The target is a DUF2383 domain-containing protein from an unclassified member of the Flavobacteriaceae. Its binding site is a helical surface that mixes hydrophobic side chains with polar and charged ones.

Target sequence: MYFGLVTKTMSKQNKYIGILEKILIHLKNSKLEYFKASDHALSSEKKRFFNQQALIRNRFFQDVLGELQRLGMSSDDIIISQFNFDQLLISTIDTLKSTAIEKCLRADQALLKIYSVLKKFEKSNLDFDKHIERLEVSVSQNEEWISSLTEKKINSF

Starting design, a 67-residue minibinder: MSEYLRDLLAFMDRVEAGPEAFREFIKEYIERHGEREARRFFFAMFGEDFEALLQEARDEIEAERRR

The two are predicted to dock like this:
Amino acid sequence: MYFGLVTKTMSKQNKYIGILEKILIHLKNSKLEYFKASDHALSSEKKRFFNQQALIRNRFFQDVLGELQRLGMSSDDIIISQFNFDQLLISTIDTLKSTAIEKCLRADQALLKIYSVLKKFEKSNLDFDKHIERLEVSVSQNEEWISSLTEKKINSF
Amino acid sequence: MSEYLRDLLAFMDRVEAGPEAFREFIKEYIERHGEREARRFFFAMFGEDFEALLQEARDEIEAERRR
Repeated sequence: MYFGLVTKTMSKQNKYIGILEKILIHLKNSKLEYFKASDHALSSEKKRFFNQQALIRNRFFQDVLGELQRLGMSSDDIIISQFNFDQLLISTIDTLKSTAIEKCLRADQALLKIYSVLKKFEKSNLDFDKHIERLEVSVSQNEEWISSLTEKKINSF
Repeated sequence: MSEYLRDLLAFMDRVEAGPEAFREFIKEYIERHGEREARRFFFAMFGEDFEALLQEARDEIEAERRR
């Protein structure tokens, strides 16, 4: 009986670690999509906006990495540390179907989906609710932006 | 891949590598592109918040050239 309790506790922590590692991967992807959006932006003000979004994802990445390190994981033990960064660049080859802002929206939505799983864990030692709140604002802003672009495109034709 | 996107990715790699690597990136950027382009790049990233870091990098470059 008590051995089963220890096994259950370790399995719950392994699931928690696995979710944090997935979040790291998706934070890197969202950061990359925002930098690509900055590259495509025509104004310095839009470039700054997109760059600041990428920096937020990097800050969140450092927060999540710190939690993994608190749990006894070294940066070498974390699955993302062995990830080939060229694979992140390659994953964006399918650019012909979506605008830069639509890709940012999809990356943030995927990120929020994974973060929502953290809410099901009884305790979080980081204030991940602040991450979620910020990402929800970003999703709403991107949705509004996309709606504006669609309306502008229609009016131009 | 555009040079701008490559610079953004290099910037993030250097920020993640630590303060010393980031300072070296600033110096390399100034040497490669000049002060005017460096101010534009880092202003697009952070606004006015990094002016002191740009000045430190400029002072280090100047000091190295006096040797």

All structures and outcomes here are computed, and none has experimental support.

At the start, the binder's first helix lays L5, L8 and M12 against target F35, while binder Y4 hydrogen bonds to target S38 and N51. Its third helix meets target N51 and L55. Each variant is made from the running best and compared with it.

Does the variant with M to A at position 12 and H to R at position 33 gain or lose predicted affinity? It gains affinity and becomes the running best. Binder A12 gives up methionine's packing on target L55 and N58, but keeps F35 and forms a backbone hydrogen bond to N58. Position 33 has no steady contact either way. A smaller residue may let the first helix settle closer, though neither mutation is tested alone.

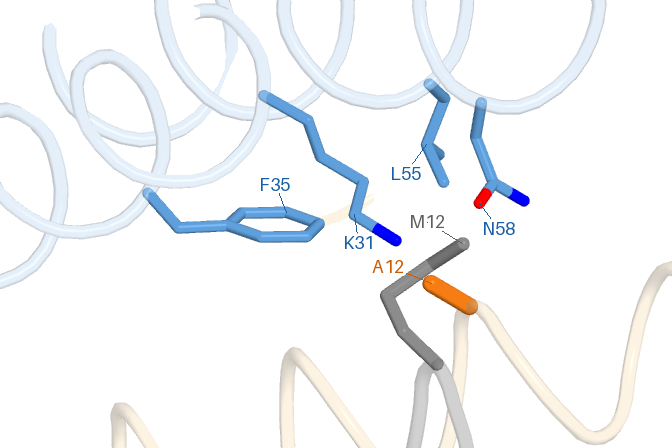
M to A at position 12 is shown near target F35, L55 and N58, with the old side chain gray, the new one orange and target residues blue. Each close-up shows one of several predicted models, with close polar atoms joined by dashes; a bond that most other predictions lack is treated as absent in the text.

Do Y to W at position 4, L to N at 8, E to Q at 16 and M to N at 45 make the binder less effective? Yes, far less in the prediction, which finds no reliable binding arrangement. The mutations remove the hydroxyl of binder Y4, the charge pairing with target R59, and hydrophobic side chains on target F35 and L55. Any of these could contribute.

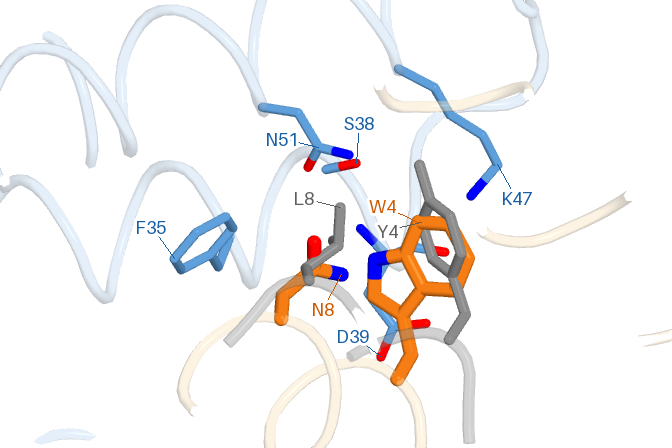
Y to W at position 4 and L to N at 8, near target F35, S38 and N51.

Is predicted binding enhanced by F to M at position 11? No, it is diminished. Both side chains rest on target L55, while binder Y4 loses its packing on target K47 and binder L5 picks up target L32. These shifts do not clearly explain the decline.

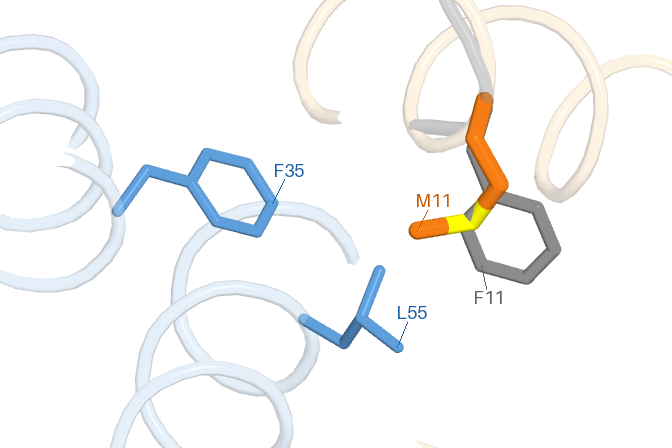
F to M at position 11, near target F35 and L55.

Which way does Y to F at position 4 move predicted binding? Sharply downward, with no dependable placement on the target. Phenylalanine keeps the ring but lacks the hydroxyl, which suggests that hydrogen bonding toward target S38 and N51 helps locate the binder.

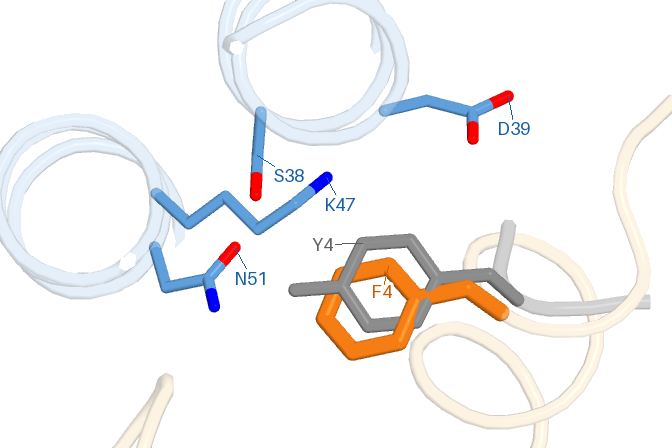
Y to F at position 4, overlaid on the earlier pose near target S38 and N51.

Is predicted affinity gained or lost with L to K at position 5, F to L at 11, A to H at 12 and V to I at 15? Much is lost, and the binder's position becomes uncertain. Lysine puts a positive charge where leucine lay against target F35 and K36, and histidine may crowd F35 and N58. The individual effects cannot be separated.

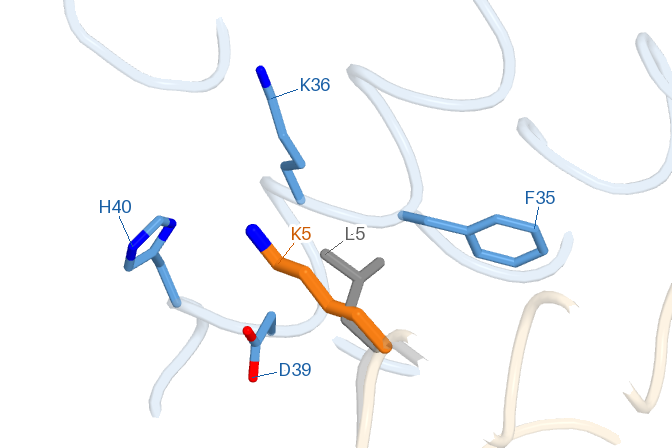
L to K at position 5, overlaid on the earlier pose near target F35 and K36.

Do R to K at position 32 and M to T at 45 render the binder less effective? Yes, it is predicted to be less effective. Binder position 32 makes no lasting contact. Binder T45 adds hydrogen bonds to target N51 and Q52 but loses L55, and binder Y4 stops packing on target S38 and K47. The lost packing may outweigh the new bonds.

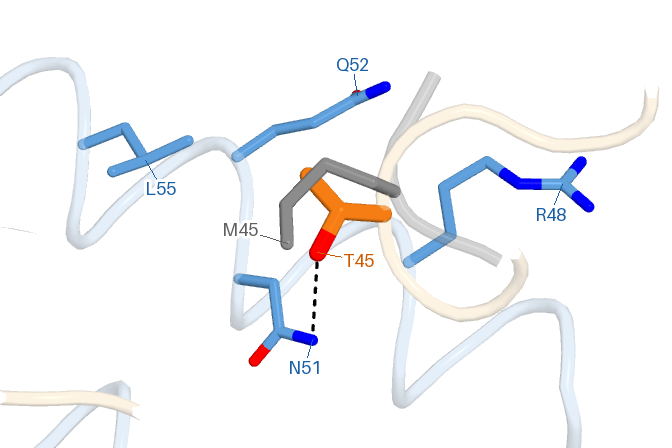
M to T at position 45, near target N51, Q52 and L55.

Does A to E at position 44 enhance modelled binding? Yes, and this variant becomes the running best. Binder E44 keeps alanine's backbone hydrogen bond to target N51, hydrogen bonds to S44, packs against S44 and K47, and adds a bond between its backbone and that of R48. An acidic side chain plausibly suits this positively charged patch. The gain comes even though binder Y4 lets go of target S38.

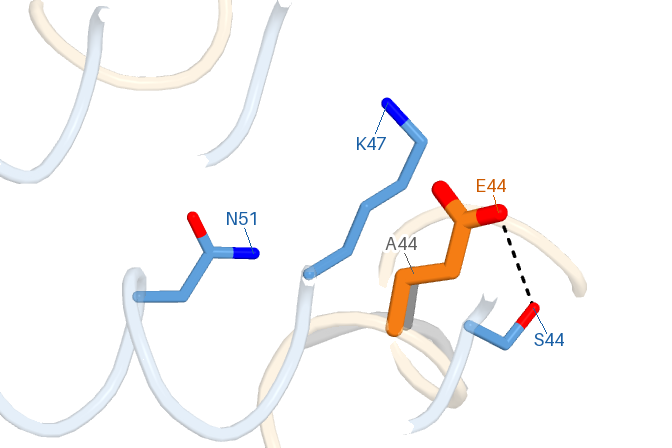
A to E at position 44, near target S44, K47 and N51.

In which direction does predicted binding go with F to M at position 11, E to L at 16, M to T at 45 and F to L at 46? Upward, and all four mutations carry forward. Binder L16 trades a salt bridge with target R59 for packing on N58, and stays against Q62. Binder M11 keeps target L55, T45 retains only target N51, and L46 remains peripheral. Binder L8 and F43 gain packing on target N51 and R48, respectively. M11 and T45 both appeared in losing variants, so context may matter, and no single mutation can take the credit.

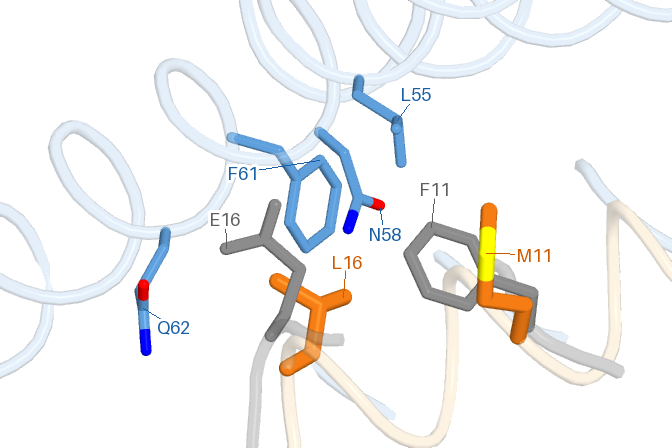
E to L at position 16 and F to M at 11, near target L55, N58 and Q62, with the old binder overlaid on the new pose.

Does the variant with Y to K at position 4 and L to R at 16 gain or lose predicted affinity? It loses a great deal, and no credible complex emerges. Lysine removes the ring lying against target D39 and K47, while arginine replaces the leucine on N58 and Q62. Both new charges may also be repelled by nearby target K47 and R59.

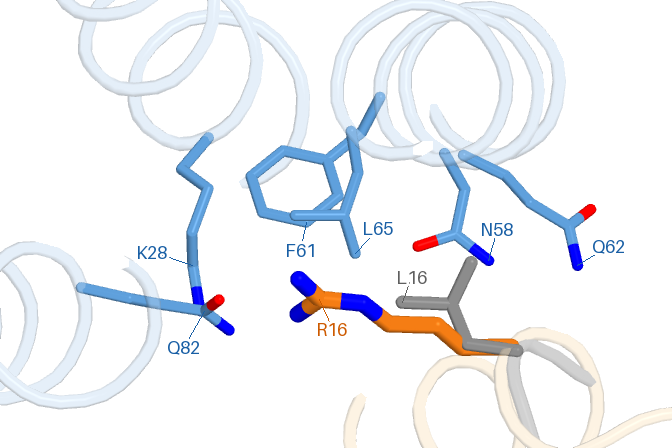
L to R at position 16, overlaid on the earlier pose near target N58, F61 and Q62.

Is the binder less effective with E to R at position 24, T to M at 45, G to A at 47 and E to D at 51? Yes, predicted binding falls steeply and the docking is uncertain. Of these binder residues, only T45 had a firm contact, with target N51, and earlier designs accommodated methionine there. Losing a flexible loop glycine might matter, but the contacts leave the result unexplained.

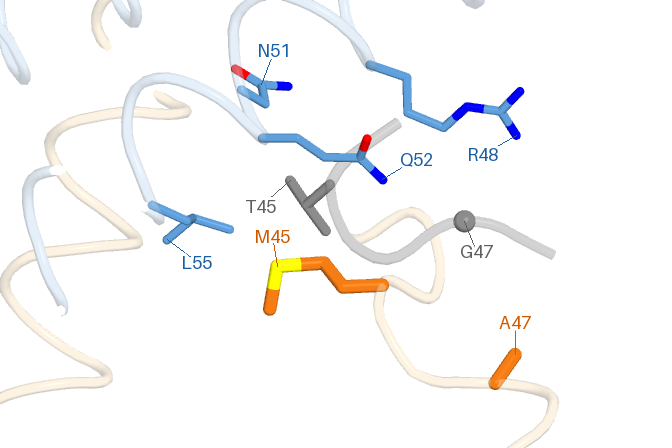
T to M at position 45 and G to A at 47, overlaid on the earlier pose near target R48, N51 and Q52.

Is predicted binding enhanced by Y to E at position 4? No, it is greatly diminished, with no trustworthy fit. Glutamate can accept hydrogen bonds, but it lacks the ring and brings a negative charge toward target D39. Taken with the phenylalanine result, this suggests the position needs both ring and hydroxyl.

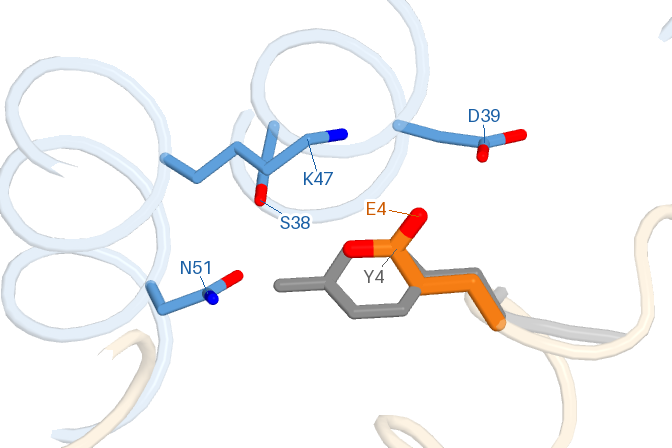
Y to E at position 4, overlaid on the earlier pose near target D39, K47 and N51.

Which way does F to M at position 43 shift predicted binding? There is no clear change, so the running best keeps F43. Phenylalanine lies against target S44 and R48, whereas methionine only grazes R48. That packing appears to contribute little.

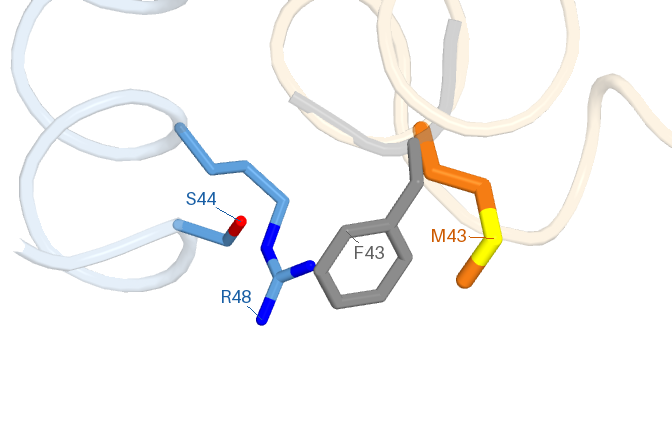
F to M at position 43, near target S44 and R48.

Does E to Q at position 44 gain or lose predicted affinity? It loses affinity. Glutamine keeps the packing on target K47 and the backbone bond to N51, but drops both contacts with S44. Because the two side chains are similar in size, the negative charge and the bond to S44 probably underlie glutamate's advantage.

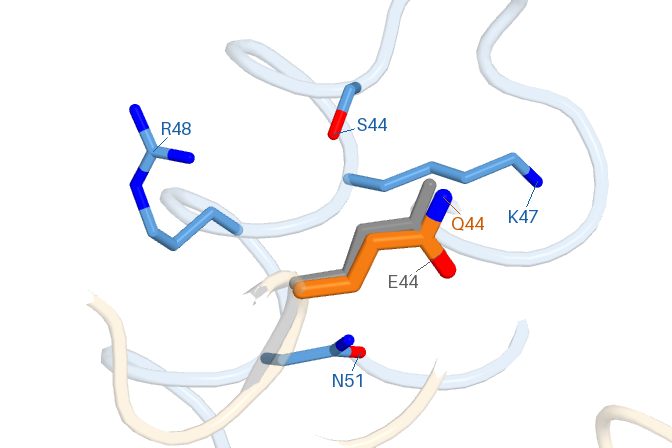
E to Q at position 44, near target S44, K47 and N51.

Do L to T at position 16 and L to Y at 46 make the binder less effective? No, it is predicted to be about equally effective, and neither is kept. Binder T16 swaps packing on target N58 for a hydrogen bond and still touches Q62, while Y46 only brushes the target. Binder T45 gains bonds to target N51 and Q52 as binder E44 loses its bond to target S44, so gains and losses may cancel.

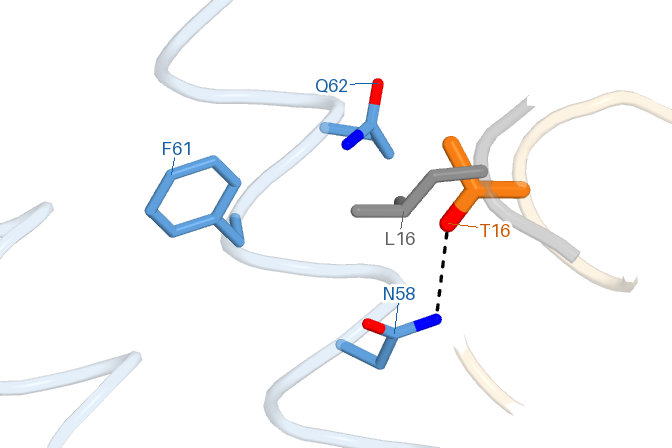
L to T at position 16, near target N58, F61 and Q62.

Is modelled binding enhanced by A to Y at position 12, L to A at 16, E to A at 44 and E to K at 48? No, it is much diminished, and the binder finds no convincing position. Tyrosine may be too bulky beside target F35 and N58. The alanines remove side chains that reached target Q62 and S44, and lysine adds positive charge near target R48.

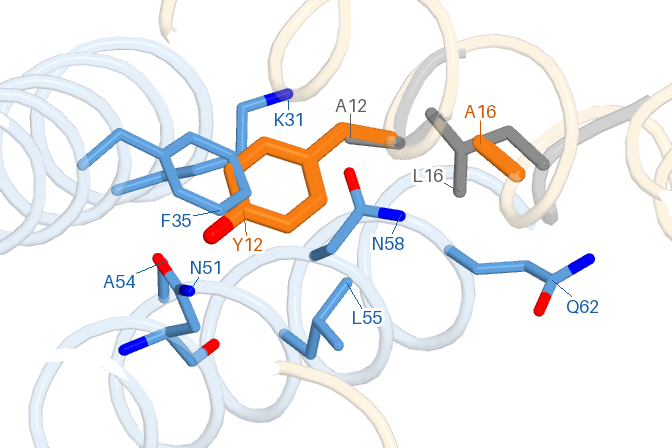
A to Y at position 12 and L to A at 16, overlaid on the earlier pose near target F35, N58 and Q62.

Where does predicted binding go with L to V at position 9, M to W at 11, T to Y at 45 and L to Y at 46? Far downward, without a reliable complex. Valine shortens a side chain touching target L32 and F35, while W11 and Y45 may crowd target L55 and N51. Binder Y46 was tolerated earlier, making it a less likely cause.

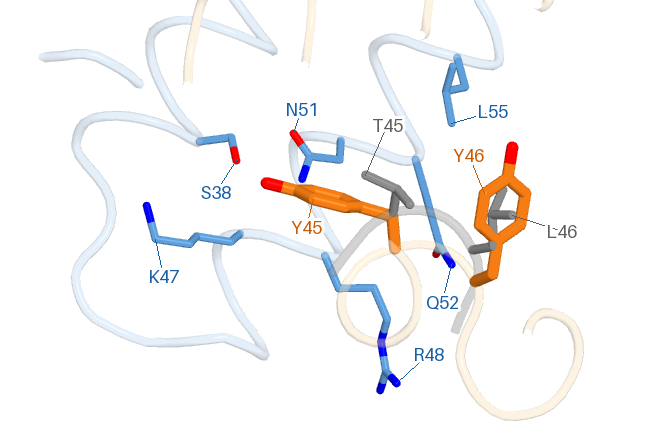
T to Y at position 45 and L to Y at 46, overlaid on the earlier pose near target N51, Q52 and L55.

Is predicted affinity gained or lost with Y to F at position 4 and L to T at 5? It is lost by a wide margin, leaving the placement uncertain. Removing the hydroxyl that bonds to target N51 may be enough, as the earlier single mutation suggests. Threonine also offers less hydrophobic surface to target F35 and K36.

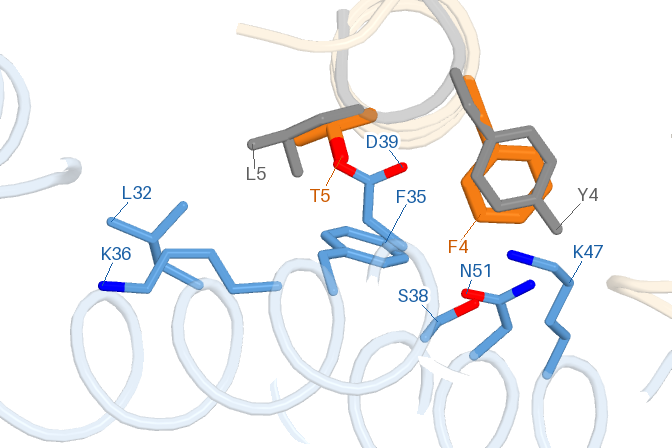
Y to F at position 4 and L to T at 5, overlaid on the earlier pose near target F35, K36 and N51.

Does E to R at position 44 render the binder less effective? Yes, far less in the prediction, with no dependable binding arrangement. Arginine replaces the carboxylate bonded to target S44 and probably repels K47 and R48. This fits the predicted preference for glutamate over neutral alanine or glutamine, with a positive charge worst.

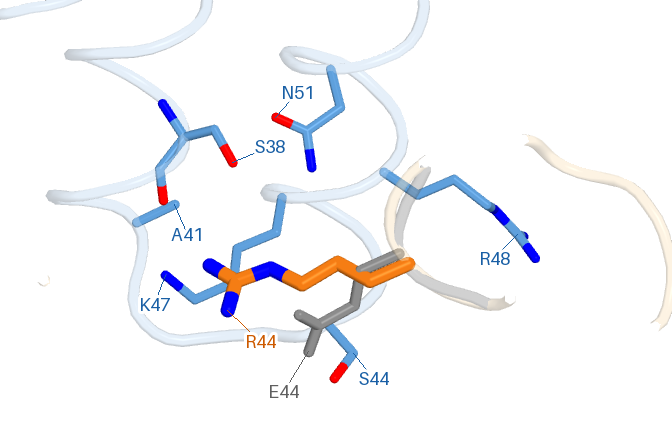
E to R at position 44, overlaid on the earlier pose near target S44, K47 and R48.

The best design overall carries M11, A12, L16, R33, E44, T45 and L46. It is predicted to bind far better than the start, and its interface is modelled with confidence.

Final design: MSEYLRDLLAMADRVLAGPEAFREFIKEYIERRGEREARRFFFETLGEDFEALLQEARDEIEAERRR

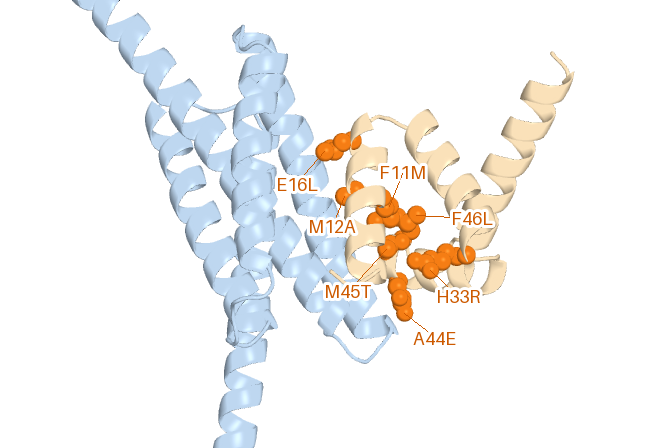
The final complex, with the target pale blue, the binder pale orange and side chains that differ from the start as orange spheres.

The predictions favor two polar anchors on the binder: Y4, with its ring against target D39 and K47 and its hydroxyl bonded to N51, and E44, bonded to target S44 beside K47 and R48. Single mutations support both. They also favor hydrophobic cover for target F35 from binder L5, L8 and L9, a small residue at position 12, and a hydrophobic residue at 11 against target L55, although that evidence comes largely from combined mutations. Binder T45 rests on target N51, while positions 16, 43 and 46 allow some variety.

The modelled results argue against replacing binder Y4 or removing the negative charge at position 44, and especially against reversing it. Less certainly, they argue against polar residues at binder positions 5 and 8 and bulky aromatics at 12 and 45.